Designing a nanobody against a MerR family regulator

A histidine in a short loop between helices is the landmark of this site on a MerR family transcriptional regulator from Actinomycetota. Around it lie polar, charged and hydrophobic side chains, contributed by the neighbouring helices and a second loop.

Target sequence: MADDHGDRRRGRDGAVYVISVAAELAGMHPQTLRAYERSGLVSPERSSGNVRRYSDADVERLHQIQDLTSQGLNLIGVKMVLELRGRLAAAQQRIARLESELERMADRLRDEVAAAHREHRHELVPVSRGAIEIWRKYDR

Starting nanobody (VHH): QVQLVESGGGLVQAGGSLRLSCAASGFTVRLADMYWYRQAPGKEREWVAAILAGGDITEYADSVKGRFTISRDNAKNTVYLQMNSLKPEDTAVYYCYVYRGSPYWGQGTQVTVSA

The two are predicted to dock like this:
């Protein structure tokens, strides 16, 4: 099976890093990473054996925390912003799916109308004395 | 740009005290996780203490807990390490550290604790 993440590697294989590696990737010490976990800012998964495992998304979240604190937010504010960003992303994704569905429905309707216009031309078999074609208007 | 300058090291007798300073420029110390590390001769650099961005949360290595205190002074944009009850095994070069997109280290300050 192709394993290309494309542009994204988040959320698929999930938690691959032990705490020491995740902390190194984020430029912090494992004890401070545990402090962020206790504060509810990161929630690593547990593997078999109850070992904390951090994903690429978790490491990105640690960088986002650092960026937001550098802008002056306290940790409560950081938590709120990250939650709102997640909700916004989910809403945008839902909108894109609905817009795609609407486009497909519009395309299907257009095809049905076109097919109906073609059938009307075939159904206009002359009954008077020969072939008579009725002008079809475009637009509706 | 980000710069860290440590000071306050020196020679002290066992049981004595020292206060190290880390003057920062290029960022606000209150808004970053700030760290102290140390490196004894022939050993790898080890973590000593941390103070988290925006807050009161501090963390310490087990070997220094109860003896060392990390703090900061926002007006001076400076982080401190108060070292009490010093032992010969605390002898090391002490480094200030911050991560701001990449790691930044100071040049270090020597602390020597004589028996």
């Amino acid at each position: 099976m192709a394993d290309d993440h494309g542009d994204r590697r988040r959320g698929r294989d999930g938690a691959v890093y032990v705490i020491s590696v995740a902390a190194e990737l984020a430029g912090m010490h494992p004890q401070t990473l545990r402090a962020y976990e206790r504060s509810g800012l990161v929630s690593p998964e547990r593997s078999s054996g109850n070992v904390r495992r951090y994903s690429d998304a978790d490491v990105e979240r640690l960088h986002q925390i650092q960026d937001l604190t550098s802008q002056g937010l306290n940790l409560i504010g950081v938590k709120m912003v990250l939650e709102l960003r997640g909700r916004l992303a989910a809403a945008q994704q839902r909108i894109a799916r609905l817009e795609s569905e609407l486009e497909r429905m519009a395309d299907r309707l257009r095809d049905e109308v076109a097919a109906a216009h073609r059938e009307h031309r075939h159904e206009l078999v002359p009954v008077s004395r020969g072939a008579i074609e009725i002008w079809r208007k475009y637009d509706r | 740009q980000v710069q860290l300058v440590e000071s306050g090291g020196g020679l002290v007798q066992a049981g004595g005290s020292l206060r190290l300073s880390c003057a920062a420029s290029g960022f606000t110390v209150r808004l970053a996780d700030m760290y102290w590390y140390r490196q004894a001769p022939g050993k790898e650099r080890e973590w000593v203490a941390a103070i988290l961005a925006g807050g009161d949360i501090t963390e310490y290595a087990d070997s220094v807990k109860g003896r060392f205190t990390i703090s900061r002074d926002n007006a001076k944009n400076t982080v401190y390490l108060q070292m009490n009850s010093l032992k010969p095994e605390d002898t090391a070069v002490y480094y200030c550290y911050v991560y701001r997109g990449s790691p930044y280290w100071g040049q270090g300050t020597q602390v020597t604790v004589s028996a």

All structures and binding outcomes here are computed predictions, and none has been tested by experiment. Residues are numbered sequentially along each chain, without an antibody numbering scheme. Each candidate carries substitutions in the binder and is compared with the template, the best design so far.

1. Problem. The candidate has I to L at position 57, in CDR2, where the isoleucine only grazes the target's A35, S39 and L75. Is it predicted to bind at least as well as the template? Solution. No, it falls far short. No reliable binding arrangement emerges, and I57 stays. Such light contacts do not explain so large a loss.

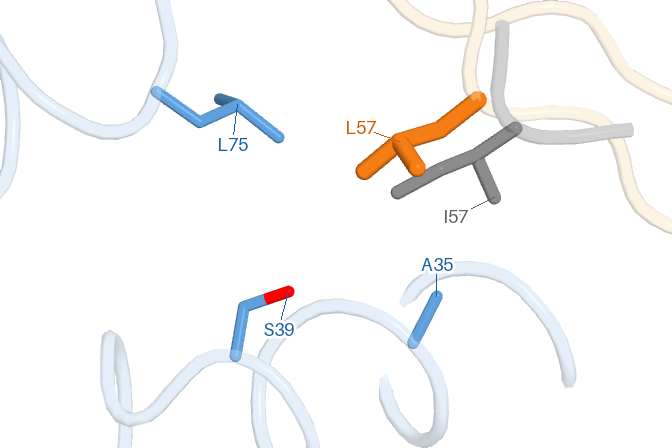
I to L at position 57, with the old side chain gray, the new one orange and target residues A35, S39 and L75 blue. Only one of the repeated predictions is pictured each time, with dashes for its possible hydrogen bonds; only those that persist from model to model count as bonds in the text.

2. Problem. The substitution is Y to Q at position 97, in CDR3. The tyrosine rests against the target's G27 and hydrogen-bonds to its backbone. Briefly, what happens to predicted binding? Solution. It is severely impaired, and the nanobody can no longer be placed with confidence. Glutamine can form hydrogen bonds, but probably lacks the reach and flat surface that suit an exposed glycine. The template keeps Y97.

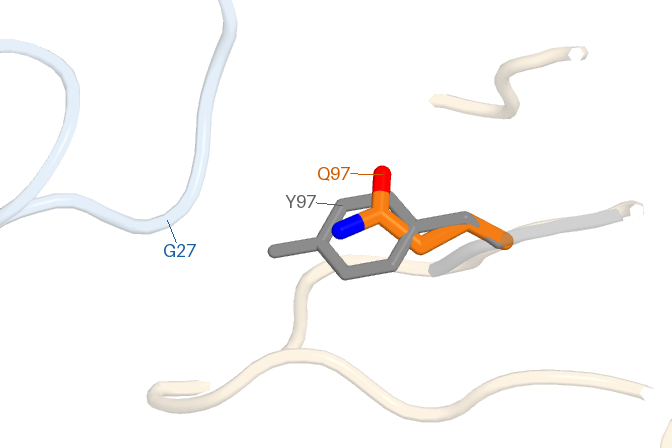
Y to Q at position 97 beside target G27, with the variant laid onto the template's pose.

3. Problem. Consider Y to M at position 35, in CDR1. The tyrosine lies against the target's M28, H29 and T32, with hydrogen bonds to T32 and the backbone of H29. Is modelled binding gained or reduced? Solution. Greatly reduced. The complex becomes uncertain, plausibly because methionine offers hydrophobic bulk without a ring or a hydroxyl. Y35 is retained.

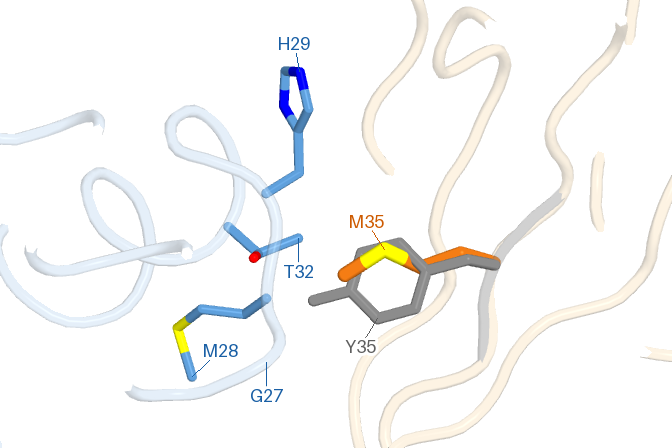
Y to M at position 35, overlaid on the template's pose, with target G27, M28, H29 and T32.

4. Problem. This candidate combines R to G at position 30, in CDR1, with L to I at position 52, in CDR2. The arginine has no lasting contact with the target, while the leucine touches target T32. Does predicted binding at least match the template's? Solution. No, it falls well below, and no dependable complex appears. Glycine may loosen CDR1, or isoleucine's branch near the backbone may fit poorly, but the effects cannot be separated. Neither substitution is kept.

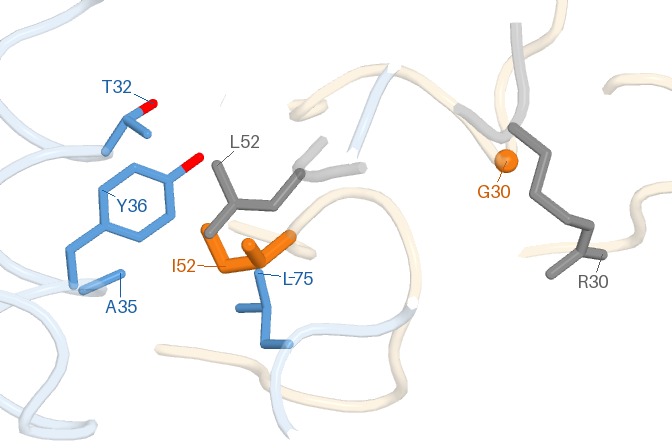
L to I at position 52 and R to G at position 30, with target T32, A35, Y36 and L75.

5. Problem. Now take L to F at position 52 alone, replacing the leucine that meets target T32. What is the expected effect on binding? Solution. It is badly impaired, leaving the binder's placement unresolved. Both residues are hydrophobic, so the trouble is probably shape: a rigid ring may not fit against this target helix. L52 remains.

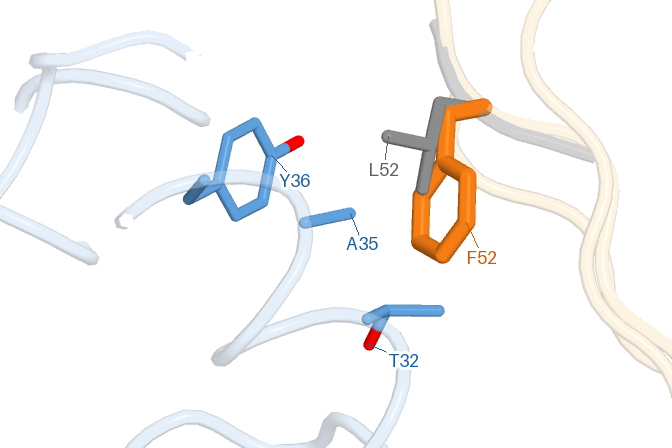
L to F at position 52, superimposed on the template's pose, near target T32, A35 and Y36.

6. Problem. With Y to K at position 35, an amine on a flexible chain replaces the phenol that engages target M28, H29 and T32. Is computed binding gained or reduced? Solution. Sharply reduced, with no trustworthy pose. Lysine can donate hydrogen bonds, but it lacks the ring, and its charge is probably costly to bury here. The template is unchanged.

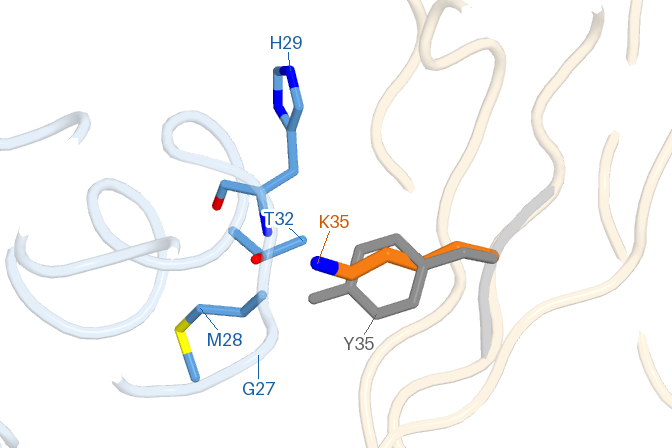
Y to K at position 35, laid onto the template's pose, among target G27, M28, H29 and T32.

7. Problem. The substitution Y to W at position 35 puts another aromatic residue where tyrosine meets target M28, H29 and T32. Is this candidate predicted to clear the bar set by the template? Solution. No, it misses by a wide margin and has no well-defined binding position. Aromatic character alone seems insufficient, since tryptophan is larger and holds its hydrogen-bond donor elsewhere. Y35 stays.

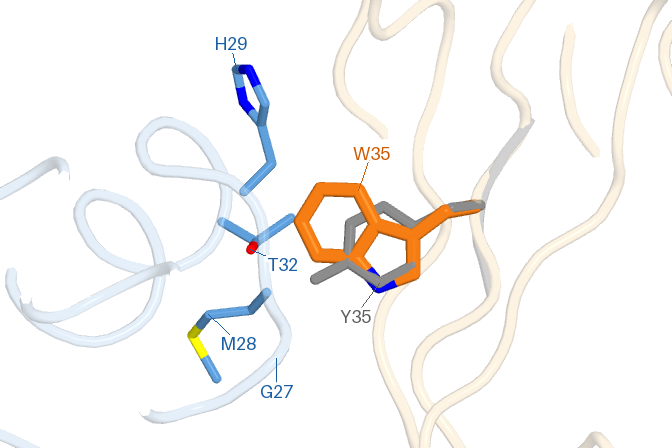
Y to W at position 35, overlaid on the template's pose, facing target G27, M28, H29 and T32.

8. Problem. Here D to W at position 33, in CDR1, accompanies A to L at position 53, in CDR2. The aspartate touches and hydrogen-bonds to target Y36, and the alanine sits against target T69. Briefly, what does the pair do to modelled binding? Solution. It impairs it heavily, and no convincing complex remains. Both side chains grow, so crowding is plausible, as is loss of the hydrogen bond. Neither can be singled out, and both are dropped.

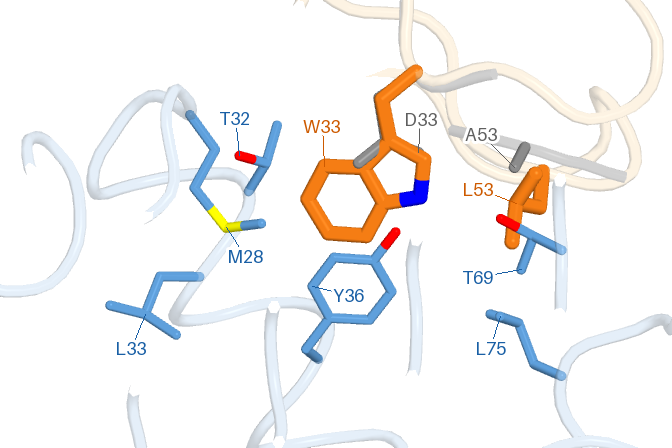
D to W at position 33 and A to L at position 53, laid onto the template's pose, with target residues including T32, Y36 and T69.

9. Problem. The candidate carries P to K at position 103, in CDR3, where the proline makes no consistent contact with the target. Is predicted binding gained or reduced? Solution. Gained. K103 forms a salt bridge with target E24, and the binder's L52 now also rests against target Y36. The likely benefit is that a long, positively charged side chain reaches an acidic residue that proline cannot engage. This candidate becomes the template.

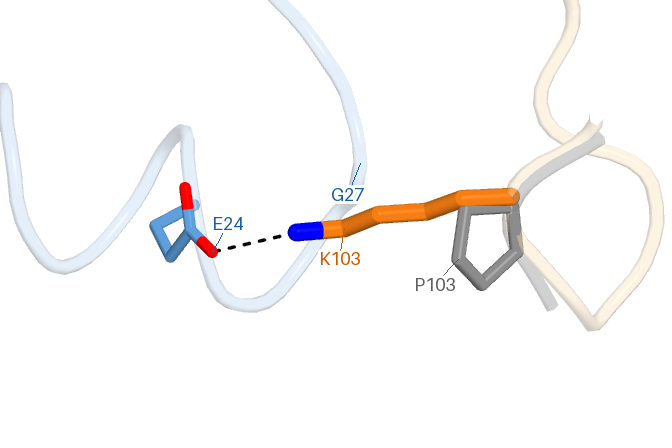
P to K at position 103, with target E24 and G27.

10. Problem. Take L to M at position 52 together with Y to K at position 99, in CDR3. The leucine contacts target T32 and Y36, and the tyrosine lies across target A26, G27, H63 and Q66. Is the candidate expected to bind at least as well as the new template? Solution. No, it falls far short, and its position on the target is uncertain. Losing the broad ring could be responsible, as could exchanging leucine for a more flexible chain. Both substitutions are discarded.

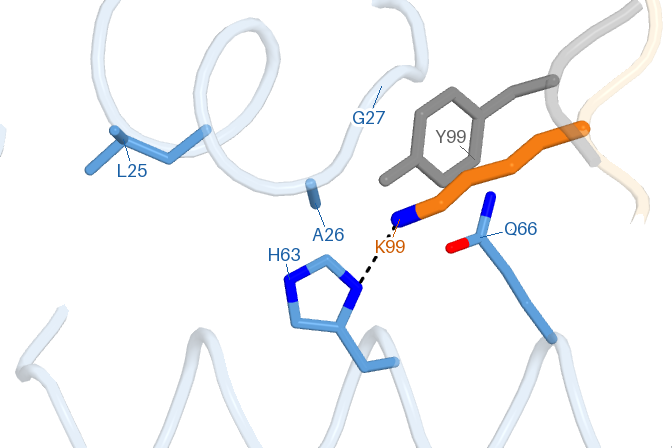
Y to K at position 99, with target L25, A26, G27, H63 and Q66.

11. Problem. The substitution Y to W at position 97 enlarges the residue that covers target G27 and hydrogen-bonds to its backbone. What is the effect on computed binding? Solution. It is strongly impaired, with no credible docking arrangement. Since glutamine also fares poorly, this position seems to depend on tyrosine's particular length and hydroxyl placement. Y97 is kept.

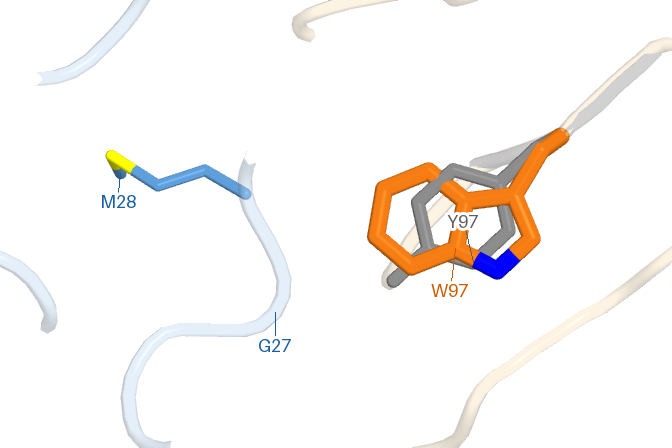
Y to W at position 97, superimposed on the template's pose, beside target G27 and M28.

12. Problem. Within CDR2, A to E at position 50 comes with L to V at position 52. The alanine just brushes target T32, while the leucine meets target T32 and Y36. Is modelled binding gained or reduced? Solution. Much reduced, and the complex is poorly defined. Glutamate may force a charge into a tight space, or valine may be too short to replace leucine, but the pair leaves the cause open. Neither is carried forward.

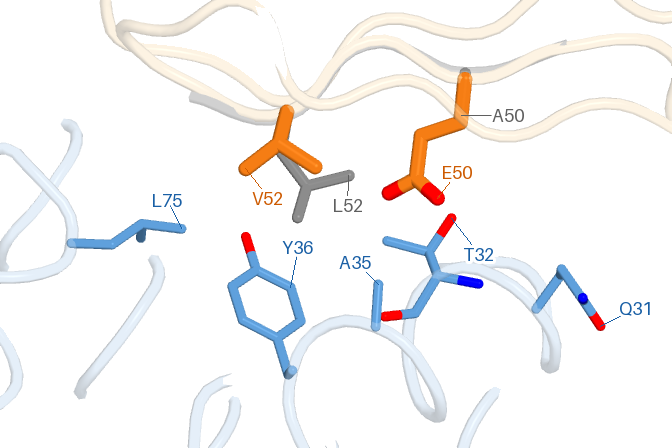
L to V at position 52 and A to E at position 50, overlaid on the template's pose, with target Q31, T32, A35, Y36 and L75.

13. Problem. This candidate has G to S at position 55, in CDR2, where the glycine has no persistent target contact. Does its predicted binding reach the template's level? Solution. Yes, and surpasses it. S55 settles against target L75, and the binder's neighbouring G54 gains a backbone-to-backbone hydrogen bond with that leucine. Serine is less flexible than glycine and may steady CDR2 in a shape that pairs with this target loop. The template now carries S55 and K103.

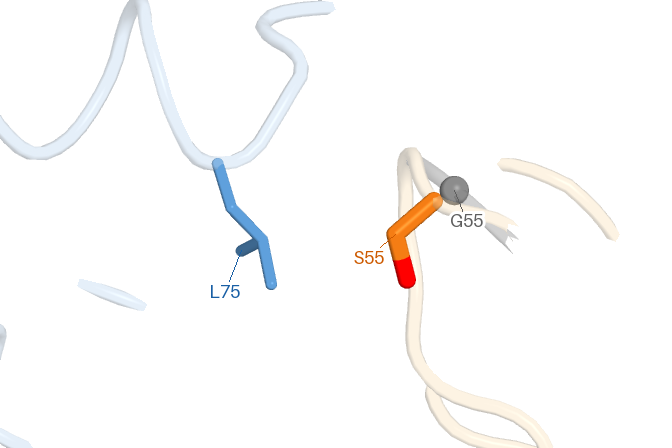
G to S at position 55, beside target L75.

14. Problem. With I to R at position 57, a charged residue replaces the isoleucine that skims target A35, S39 and L75. Briefly, what happens to expected binding? Solution. It is impaired. R57 hydrogen-bonds to target S39, but also brings its positive charge close to target R38. Repulsion may outweigh the new bond, although charge cannot account for the larger loss with leucine at this position. I57 remains.

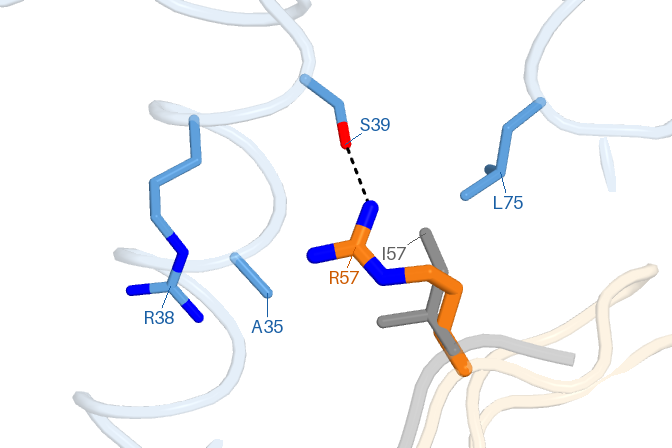
I to R at position 57, with target A35, R38, S39 and L75.

15. Problem. The candidate pairs A to G at position 53 with Y to F at position 97. In the current template, the alanine touches target T69 and the tyrosine hydrogen-bonds to the backbone of target G27. Is computed binding gained or reduced? Solution. Greatly reduced, with no reliable placement of the nanobody. Glycine lacks the methyl group and phenylalanine the hydroxyl, so either deletion, or both, could matter. The template keeps A53 and Y97.

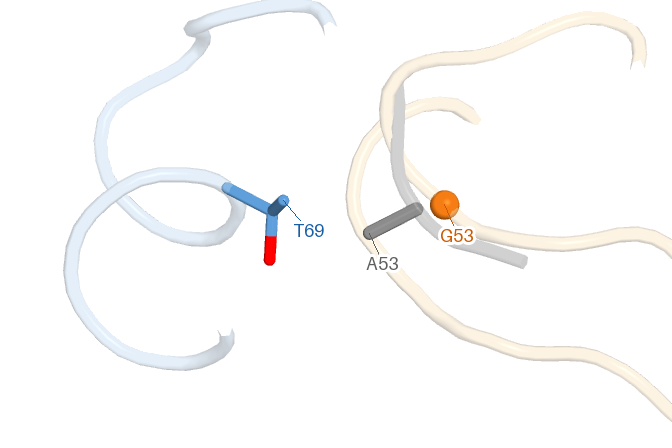
A to G at position 53, next to target T69.

16. Problem. In CDR1, L to N at position 31 joins D to N at position 33. The leucine lies against target S70 and G72, and the aspartate touches and hydrogen-bonds to target Y36. Is the candidate predicted to be at least as good as the template? Solution. Yes, it is better. N31 still meets S70 but leaves G72, and N33 keeps only the hydrogen bond to Y36. The binder's Y35 also loses its packing against target T32, though their hydrogen bond persists. These thinner contacts do not explain the gain. A neutral amide may be easier to bury than aspartate, but neither substitution is tested alone. Both enter the template.

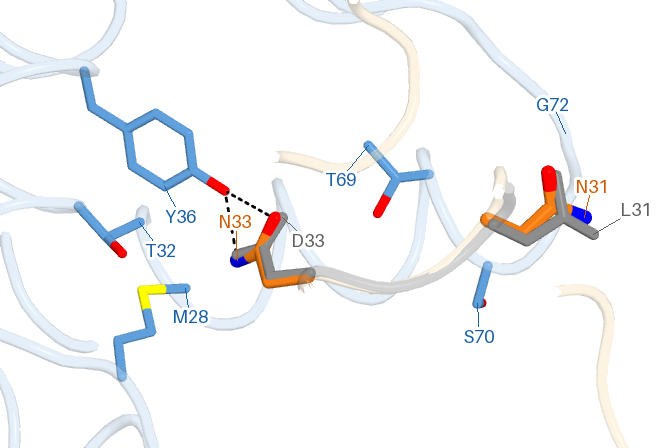
L to N at position 31 and D to N at position 33, with target residues including T32, Y36, S70 and G72.

17. Problem. Consider Y to L at position 35. The tyrosine now rests on target M28 and H29, and hydrogen-bonds to T32 and the H29 backbone. What does this do to modelled binding? Solution. It impairs it severely. L35 makes only glancing contact with H29, the hydrogen bonds disappear, and the binder's Y99 loses touch with target Q66. Taken with methionine, lysine and tryptophan, this suggests that the site needs tyrosine's combination of ring and hydroxyl. Y35 is retained.

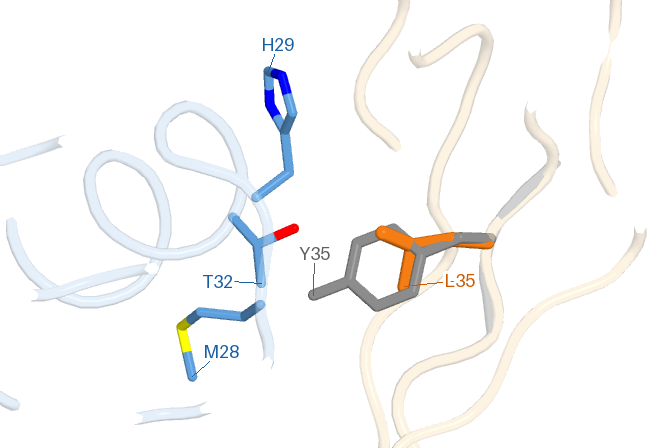
Y to L at position 35, with target M28, H29 and T32.

18. Problem. The substitution is E to R at position 59, in CDR2. The glutamate lies against target Q31 and forms a salt bridge with target R38. Is predicted binding gained or reduced? Solution. Sharply reduced. R59 finds no stable partner, and the nanobody shifts: its Y35 leaves target M28, its Y97 loses the bond to target G27, and its Y99 leaves target A26. Reversing the charge probably turns attraction to R38 into repulsion, disturbing the wider interface. E59 stays.

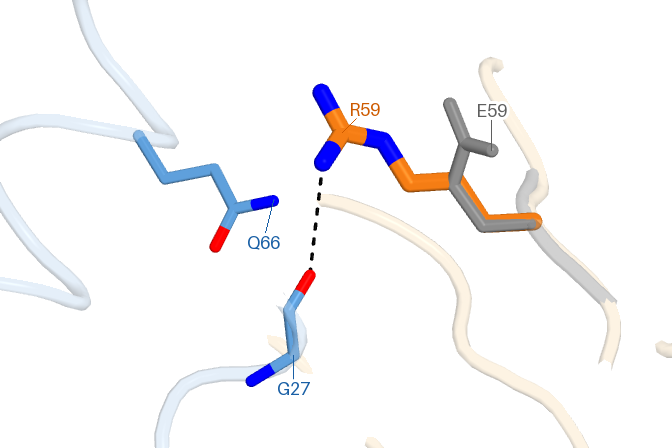
E to R at position 59, with the old binder laid onto the new pose and target G27 and Q66 drawn.

The best design overall carries L to N at position 31, D to N at position 33, G to S at position 55 and P to K at position 103. It is predicted to bind far better than the starting nanobody, and its interface is modelled with confidence.

Final nanobody: QVQLVESGGGLVQAGGSLRLSCAASGFTVRNANMYWYRQAPGKEREWVAAILAGSDITEYADSVKGRFTISRDNAKNTVYLQMNSLKPEDTAVYYCYVYRGSKYWGQGTQVTVSA

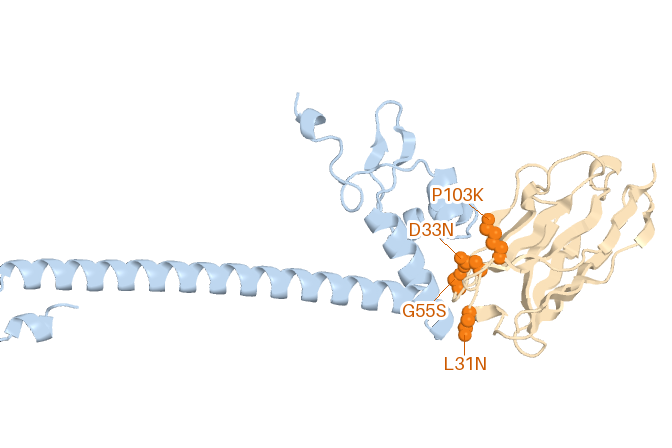
The whole final complex, with the target pale blue, the binder pale orange and the side chains that differ from the start as orange spheres.

For this target, the predictions favor a binder that holds the loop from G27 to H29 with tyrosines. The binder's Y35 and Y97 hydrogen-bond to that loop's backbone, and neither tolerates any replacement tried on its own. Beside them, binder Y99 covers target A26, G27 and Q66, and framework W47 meets target H29 and Q31, although neither is tested individually.

In CDR2, the favored design has leucine at position 52 against target T32 and Y36, a small alanine at 53 against target T69, and isoleucine at 57. Serine at 55 is preferred to glycine, and comes with a backbone bond from binder G54 to target L75. In CDR1, asparagines at 31 and 33 are favored as a pair, facing target S70 and Y36. Charges do best when they complement the target's, with glutamate at 59 opposite R38 and lysine at 103 opposite E24.

The predictions argue against placing a positive charge near target R38, putting a bulky ring at binder position 52, or exchanging the tyrosines at 35 and 97. Even a swap as mild as I to L at position 57 can be costly. The gains traceable to a single substitution come from giving a target partner to a binder position that has none.